The target was a glyoxalase/bleomycin resistance protein/dioxygenase superfamily protein from Virgibacillus.

Target sequence: MAFYYEKLDHVQLTAPKDEEQTAKAIYVHVLGFKEMNKPENLQKNGGIWLQSGDVHIHICVEEPFVPARKAHPAIYVKHLDELKQYLQDHDVAYLEDERWPNYKRFYVSDPFGNRLEFLEKS

Starting nanobody, numbered sequentially like the target: QVQLQESGGGLVQPGGSLRLSCAASGTFDINYYQGWYRQAPGKERELVASIFGKSLTVYAESVEGRFTISRDNVKNTLYLQMNSLKPEDTAMYYCRDGKTQSWGQGTQVTVSS

All structures here were modeled, and the binding outcomes were predicted from them, not measured.

## Candidate 1

The binder replacements were Y to F at position 32 (CDR1) and L to I at position 56 (CDR2). Y32 had rested against target F112 and G113, and L56 against target V30. Predicted engagement with the target intensified, and this candidate became the reference. F32 kept the same neighbors without a hydroxyl, while I56 also reached target A25. Better nonpolar contact may have helped, though neither replacement was tested alone.

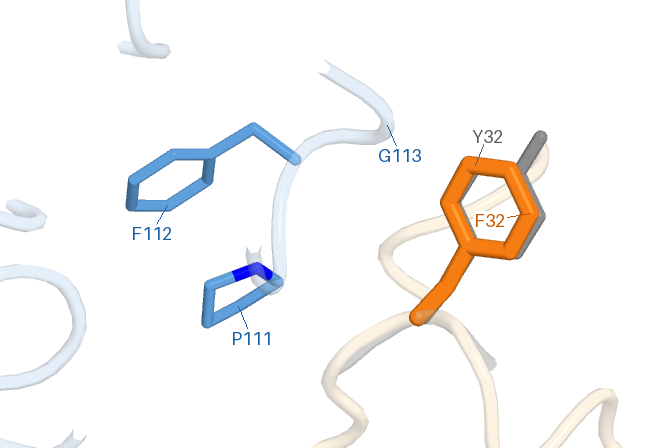
Y to F at position 32 near target P111, F112 and G113, with the old side chain gray, the new one orange and target residues blue. The close-ups each come from a single predicted structure, whose polar contacts are dashed; the text goes by what most predictions agree on, which may be fewer bonds.

## Candidate 2

CDR3 received R to V at position 96 and Q to D at position 101. R96 had formed a salt bridge with target E19, and Q101 had touched target P16. Relative to the reference, the pair sharply reduced predicted binding. No reliable complex emerged. Removing a positive charge and adding a negative one near E19 was plausibly unfavorable.

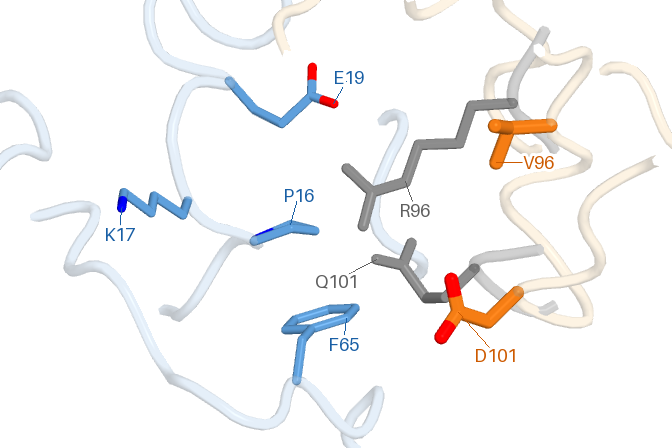
R to V at position 96 and Q to D at position 101, with target P16, K17, E19 and F65.

## Candidate 3

The replacements were Y to R at position 33 (CDR1) and S to E at position 55 (CDR2). Y33 had contacted target P16, E19, T22, P111 and F112, hydrogen bonding to E19 and, backbone to backbone, to P111. S55 had grazed target D91. Per the model, affinity probably fell steeply. The binder's placement was uncertain, but losing the ring and putting an acid near D91 were both possible causes.

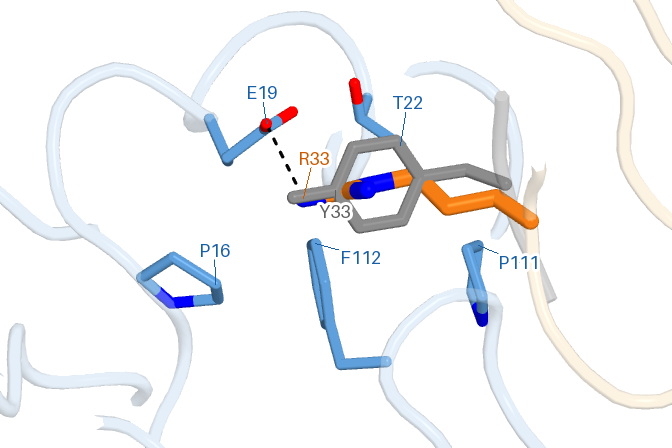
Y to R at position 33, with target P16, E19, T22, P111 and F112.

## Candidate 4

Y to R at position 33 came with K to F at position 54 (CDR2). Y33 had lain between target E19 and P111, and K54 against target D91. The predicted call was much weaker binding. R33 formed a salt bridge with E19 but lost target P16 and T22, and binder R96 lost its own bridge. F54 contacted target D91 and A93. Arginine apparently gained a charge pair at the expense of tyrosine's broader fit.

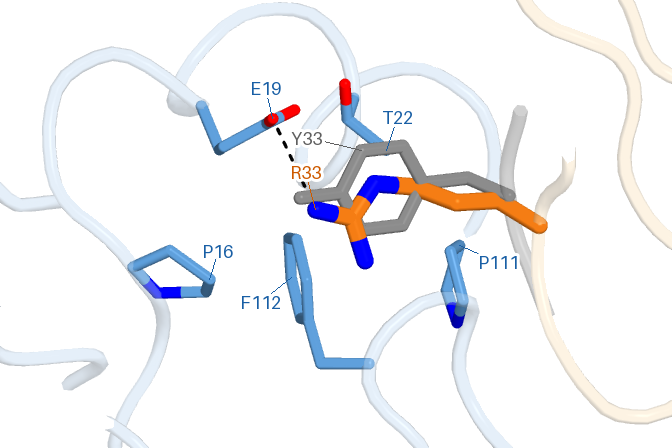
Y to R at position 33 among target P16, E19, T22, P111 and F112.

## Candidate 5

Next came Y to H at position 33, where tyrosine had hydrogen bonded to target E19, and S to G at position 55, which had lightly touched target D91. The probable effect was a severe impairment. H33 kept most neighbors but lost target P16 and the bond to E19, and G55 made no lasting contact. The smaller ring may have reached too little, and glycine may have loosened the loop.

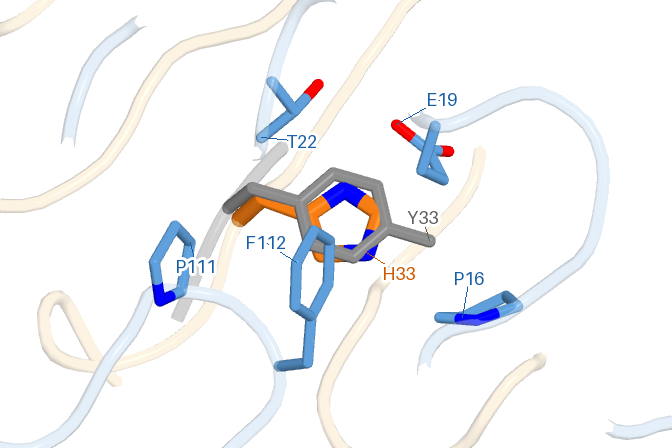
Y to H at position 33, with target P16, E19, T22, P111 and F112.

## Candidate 6

This candidate had Y to D at position 33 and F to Y at position 52 (CDR2). Y33 had bonded to target E19, and F52 had covered target I26, D110 and P111. Modeled engagement faded greatly. Y52 kept those contacts and added a hydrogen bond to the target S109 backbone. D33 lost most of tyrosine's packing and sat close to E19, where like charges probably repelled.

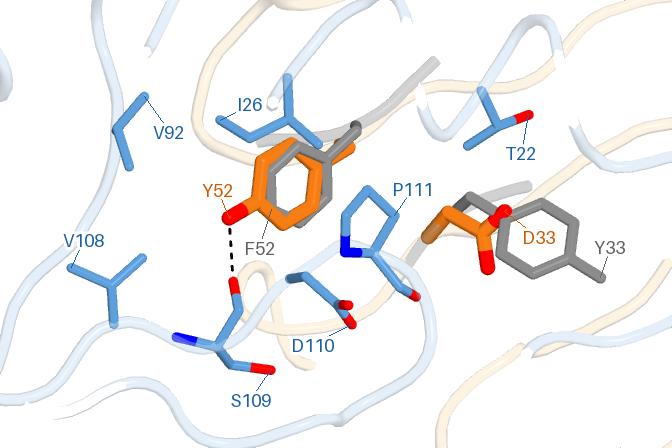
Y to D at position 33 and F to Y at position 52, with target T22, I26, V92 and V108 through P111.

## Candidate 7

The replacements were F to Y at position 32, which had touched target F112 and G113, and F to G at position 52, which had touched target I26, D110 and P111. Their effect on predicted binding was a large reduction. The model settled on no dependable arrangement. Since the starting design had docked with Y32, removing the ring at 52 was the likelier cause.

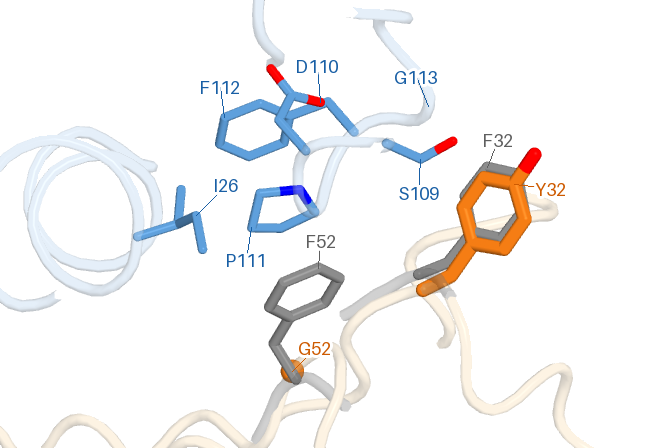
F to Y at position 32 and F to G at position 52, overlaid on the reference pose with target I26 and S109 through G113.

## Candidate 8

F to L at position 28 (CDR1) accompanied V to A at position 58 (CDR2). F28 had made no consistent target contact, while V58 had leaned on target Q21. Per the model, affinity probably rose, and this became the reference. L28 stayed off the target, A58 still touched Q21, and binder S50 now packed against its hydrogen-bond partner, target T22. A smaller residue at 58 may have allowed closer seating, though L28 could have acted indirectly.

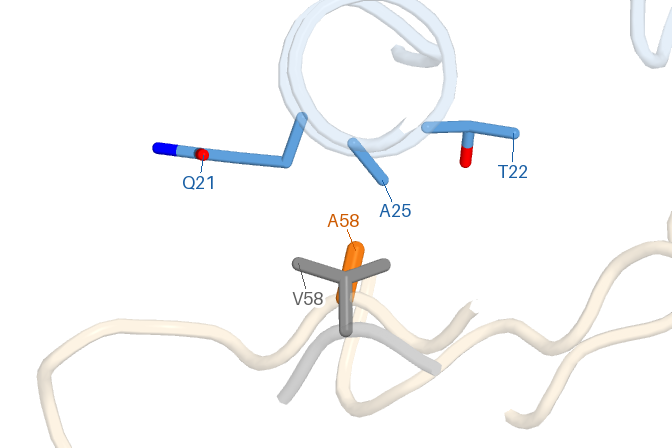
V to A at position 58, with target Q21, T22 and A25.

## Candidate 9

Y to H at position 33 was paired with F to T at position 52. The old rings had flanked target P111, with Y33 extending to target P16 and F52 to target I26. The prediction was reduced binding. H33 lost P16 and the hydrogen bond to target E19, and T52 touched only P111. Both smaller side chains seemed to cover too little surface.

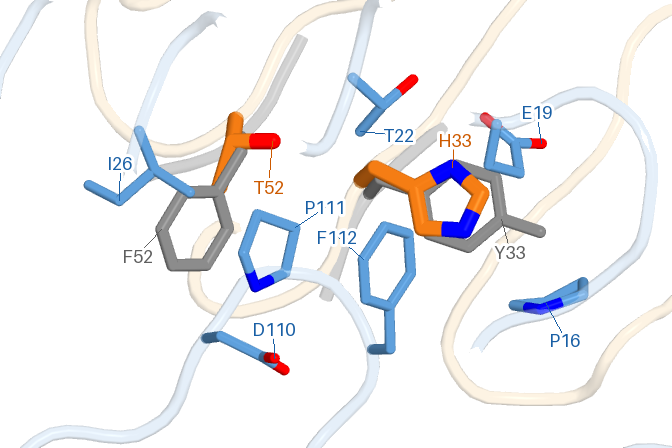
Y to H at position 33 and F to T at position 52, with target P16, E19, T22, I26 and D110 through F112.

## Candidate 10

CDR1 received N to M at position 31 and Y to M at position 33. N31 had brushed target D110 and P111, and Y33 had bonded to target E19. A major impairment was predicted. M31 reached target A93 and binder E44 paired with target K17, but M33 retained only target T22 and P111. Methionine probably could not supply tyrosine's flat face or polar tip.

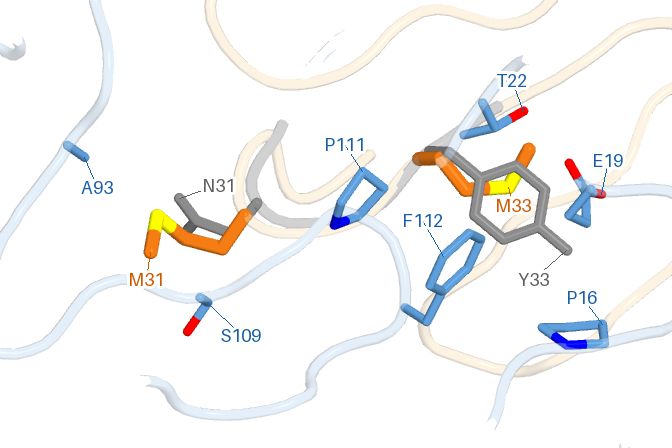
N to M at position 31 and Y to M at position 33, with target P16, E19, T22, A93, S109, P111 and F112.

## Candidate 11

The replacements were F to L at position 32 and Y to H at position 33, whose old rings had both touched target F112. Expected engagement weakened greatly. L32 lost target G113. H33 hydrogen bonded to target E19 this time but missed target P16, and binder R96 lost its salt bridge. Bonding to E19 apparently could not offset those losses.

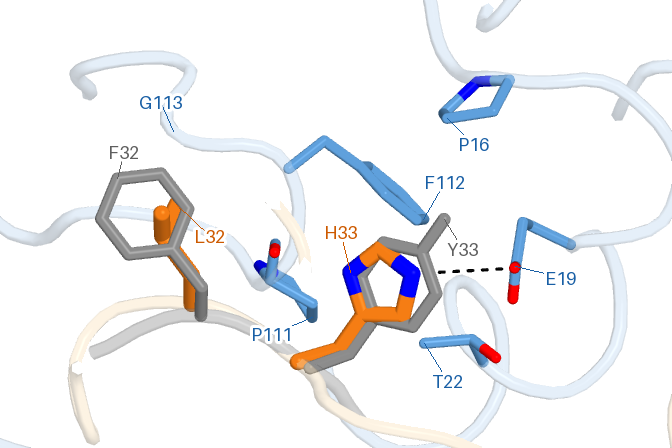
F to L at position 32 and Y to H at position 33, with target P16, E19, T22 and P111 through G113.

## Candidate 12

CDR2 received K to Q at position 54 and I to P at position 56. K54 had touched target D91, and I56 target A25 and V30. Against the reference, predicted binding dropped heavily. No trustworthy pose resulted. Proline may have distorted the backbone, and glutamine removed a positive charge beside an acid.

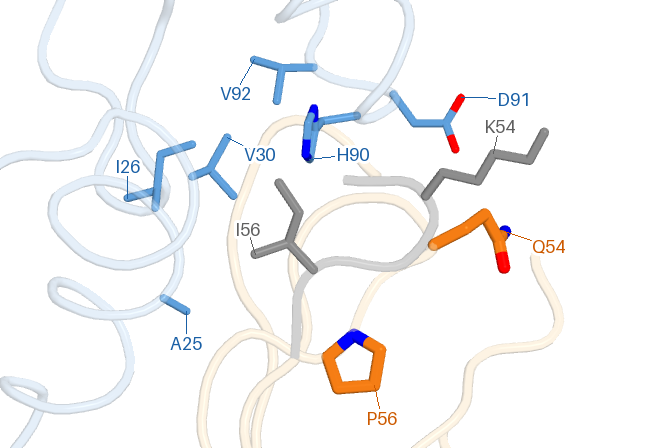
K to Q at position 54 and I to P at position 56, overlaid on the reference pose with target A25, I26, V30 and H90 through V92.

## Candidate 13

Y to T at position 33 and R to I at position 96 replaced residues that had both bonded to target E19. The model indicated far lower affinity. T33 kept only the backbone bond to target P111, and I96 made no sustained contact. E19 was probably left short of partners.

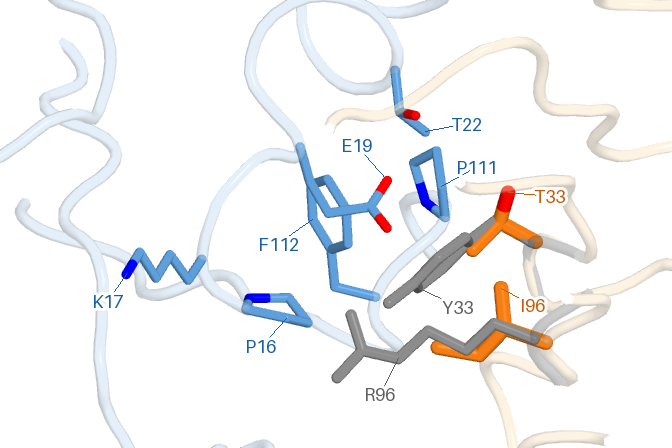
Y to T at position 33 and R to I at position 96, with target P16, K17, E19, T22, P111 and F112.

## Candidate 14

The same partners of target E19 were changed by Y to N at position 33 and R to I at position 96. The predicted call was weaker binding. I96 again made no lasting contact, but N33 hydrogen bonded to E19 and touched target T22 and P111. That may explain why the loss was milder than with threonine.

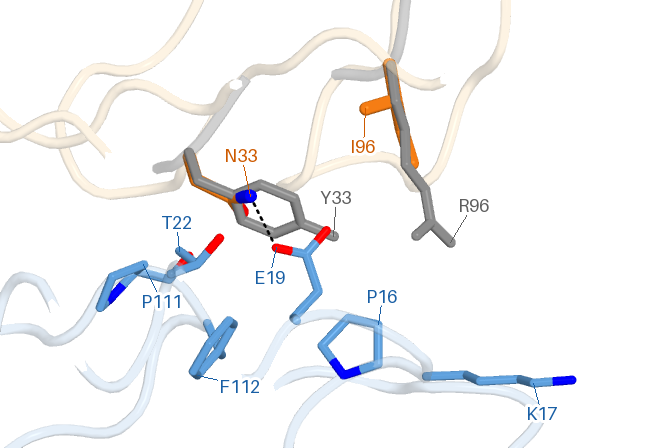
Y to N at position 33 and R to I at position 96, with target P16, K17, E19, T22, P111 and F112.

## Candidate 15

F to Y at position 32 came with Q to L at position 101. F32 had touched target F112 and G113, and Q101 target P16. The prediction was a probable wash, so the reference stayed. Y32 kept the same contacts, L101 moved to target F65, and binder R96 lost its salt bridge. Either ring seemed acceptable at 32, and the bridge was apparently not indispensable.

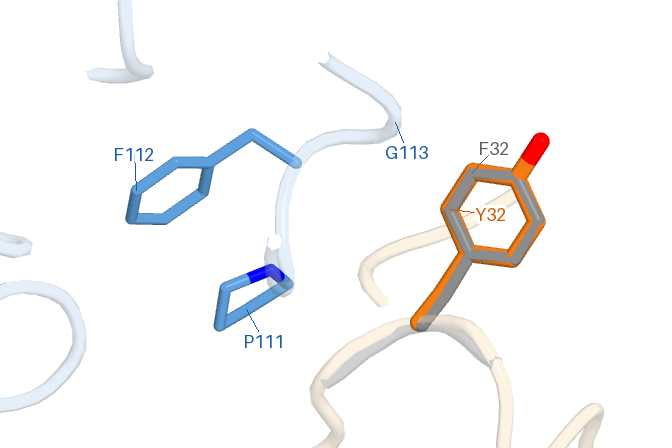
F to Y at position 32, with target P111, F112 and G113.

## Candidate 16

The replacements were F to L at position 52, which had covered target I26, D110 and P111, and K to S at position 54, which had met target D91. Predicted engagement fell away sharply. The model could not place the binder with confidence. Losing the ring, the lysine or both may have been responsible.

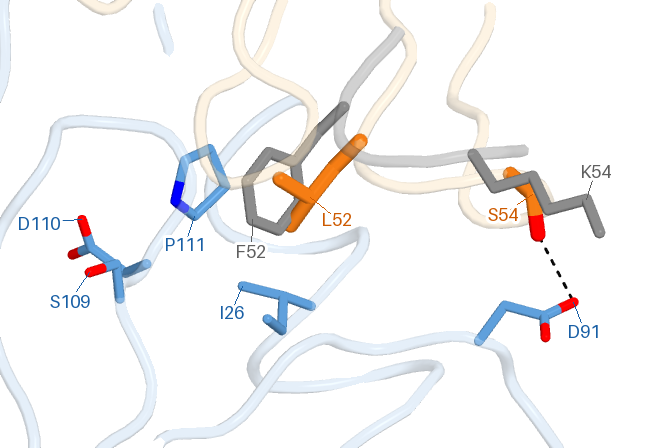
F to L at position 52 and K to S at position 54, with target I26, D91 and S109 through P111.

## What the predictions favored

Candidate 8 was the best overall, with a confidently modeled interface and predicted binding far better than the start. It carried L28, F32, I56 and A58.

Final sequence: QVQLQESGGGLVQPGGSLRLSCAASGTLDINFYQGWYRQAPGKERELVASIFGKSITAYAESVEGRFTISRDNVKNTLYLQMNSLKPEDTAMYYCRDGKTQSWGQGTQVTVSS

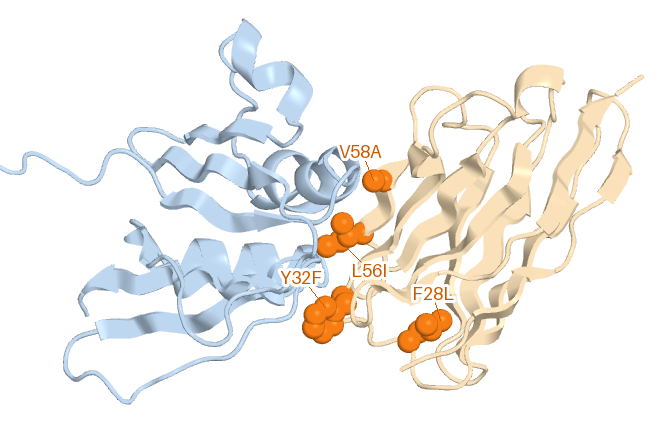
The final complex, with the target pale blue, the binder pale orange and side chains differing from the start as orange spheres.

The predictions favored an aromatic core around target P111 and F112: F or Y at binder position 32, tyrosine at 33 and phenylalanine at 52. Tyrosine suited 33 by combining broad packing with a hydrogen bond to target E19, which binder Y37 and R96 also engaged. Around that core, the favored design had S50 bonded to target T22, K54 beside target D91, nonpolar I56 against target A25 and V30, and small A58 by target Q21.

Every candidate that replaced Y33, F52, K54 or R96 was predicted to bind worse, although paired replacements left individual contributions uncertain. The predictions argued against shrinking the core rings, adding acids near target E19 or D91, and placing glycine or proline in CDR2.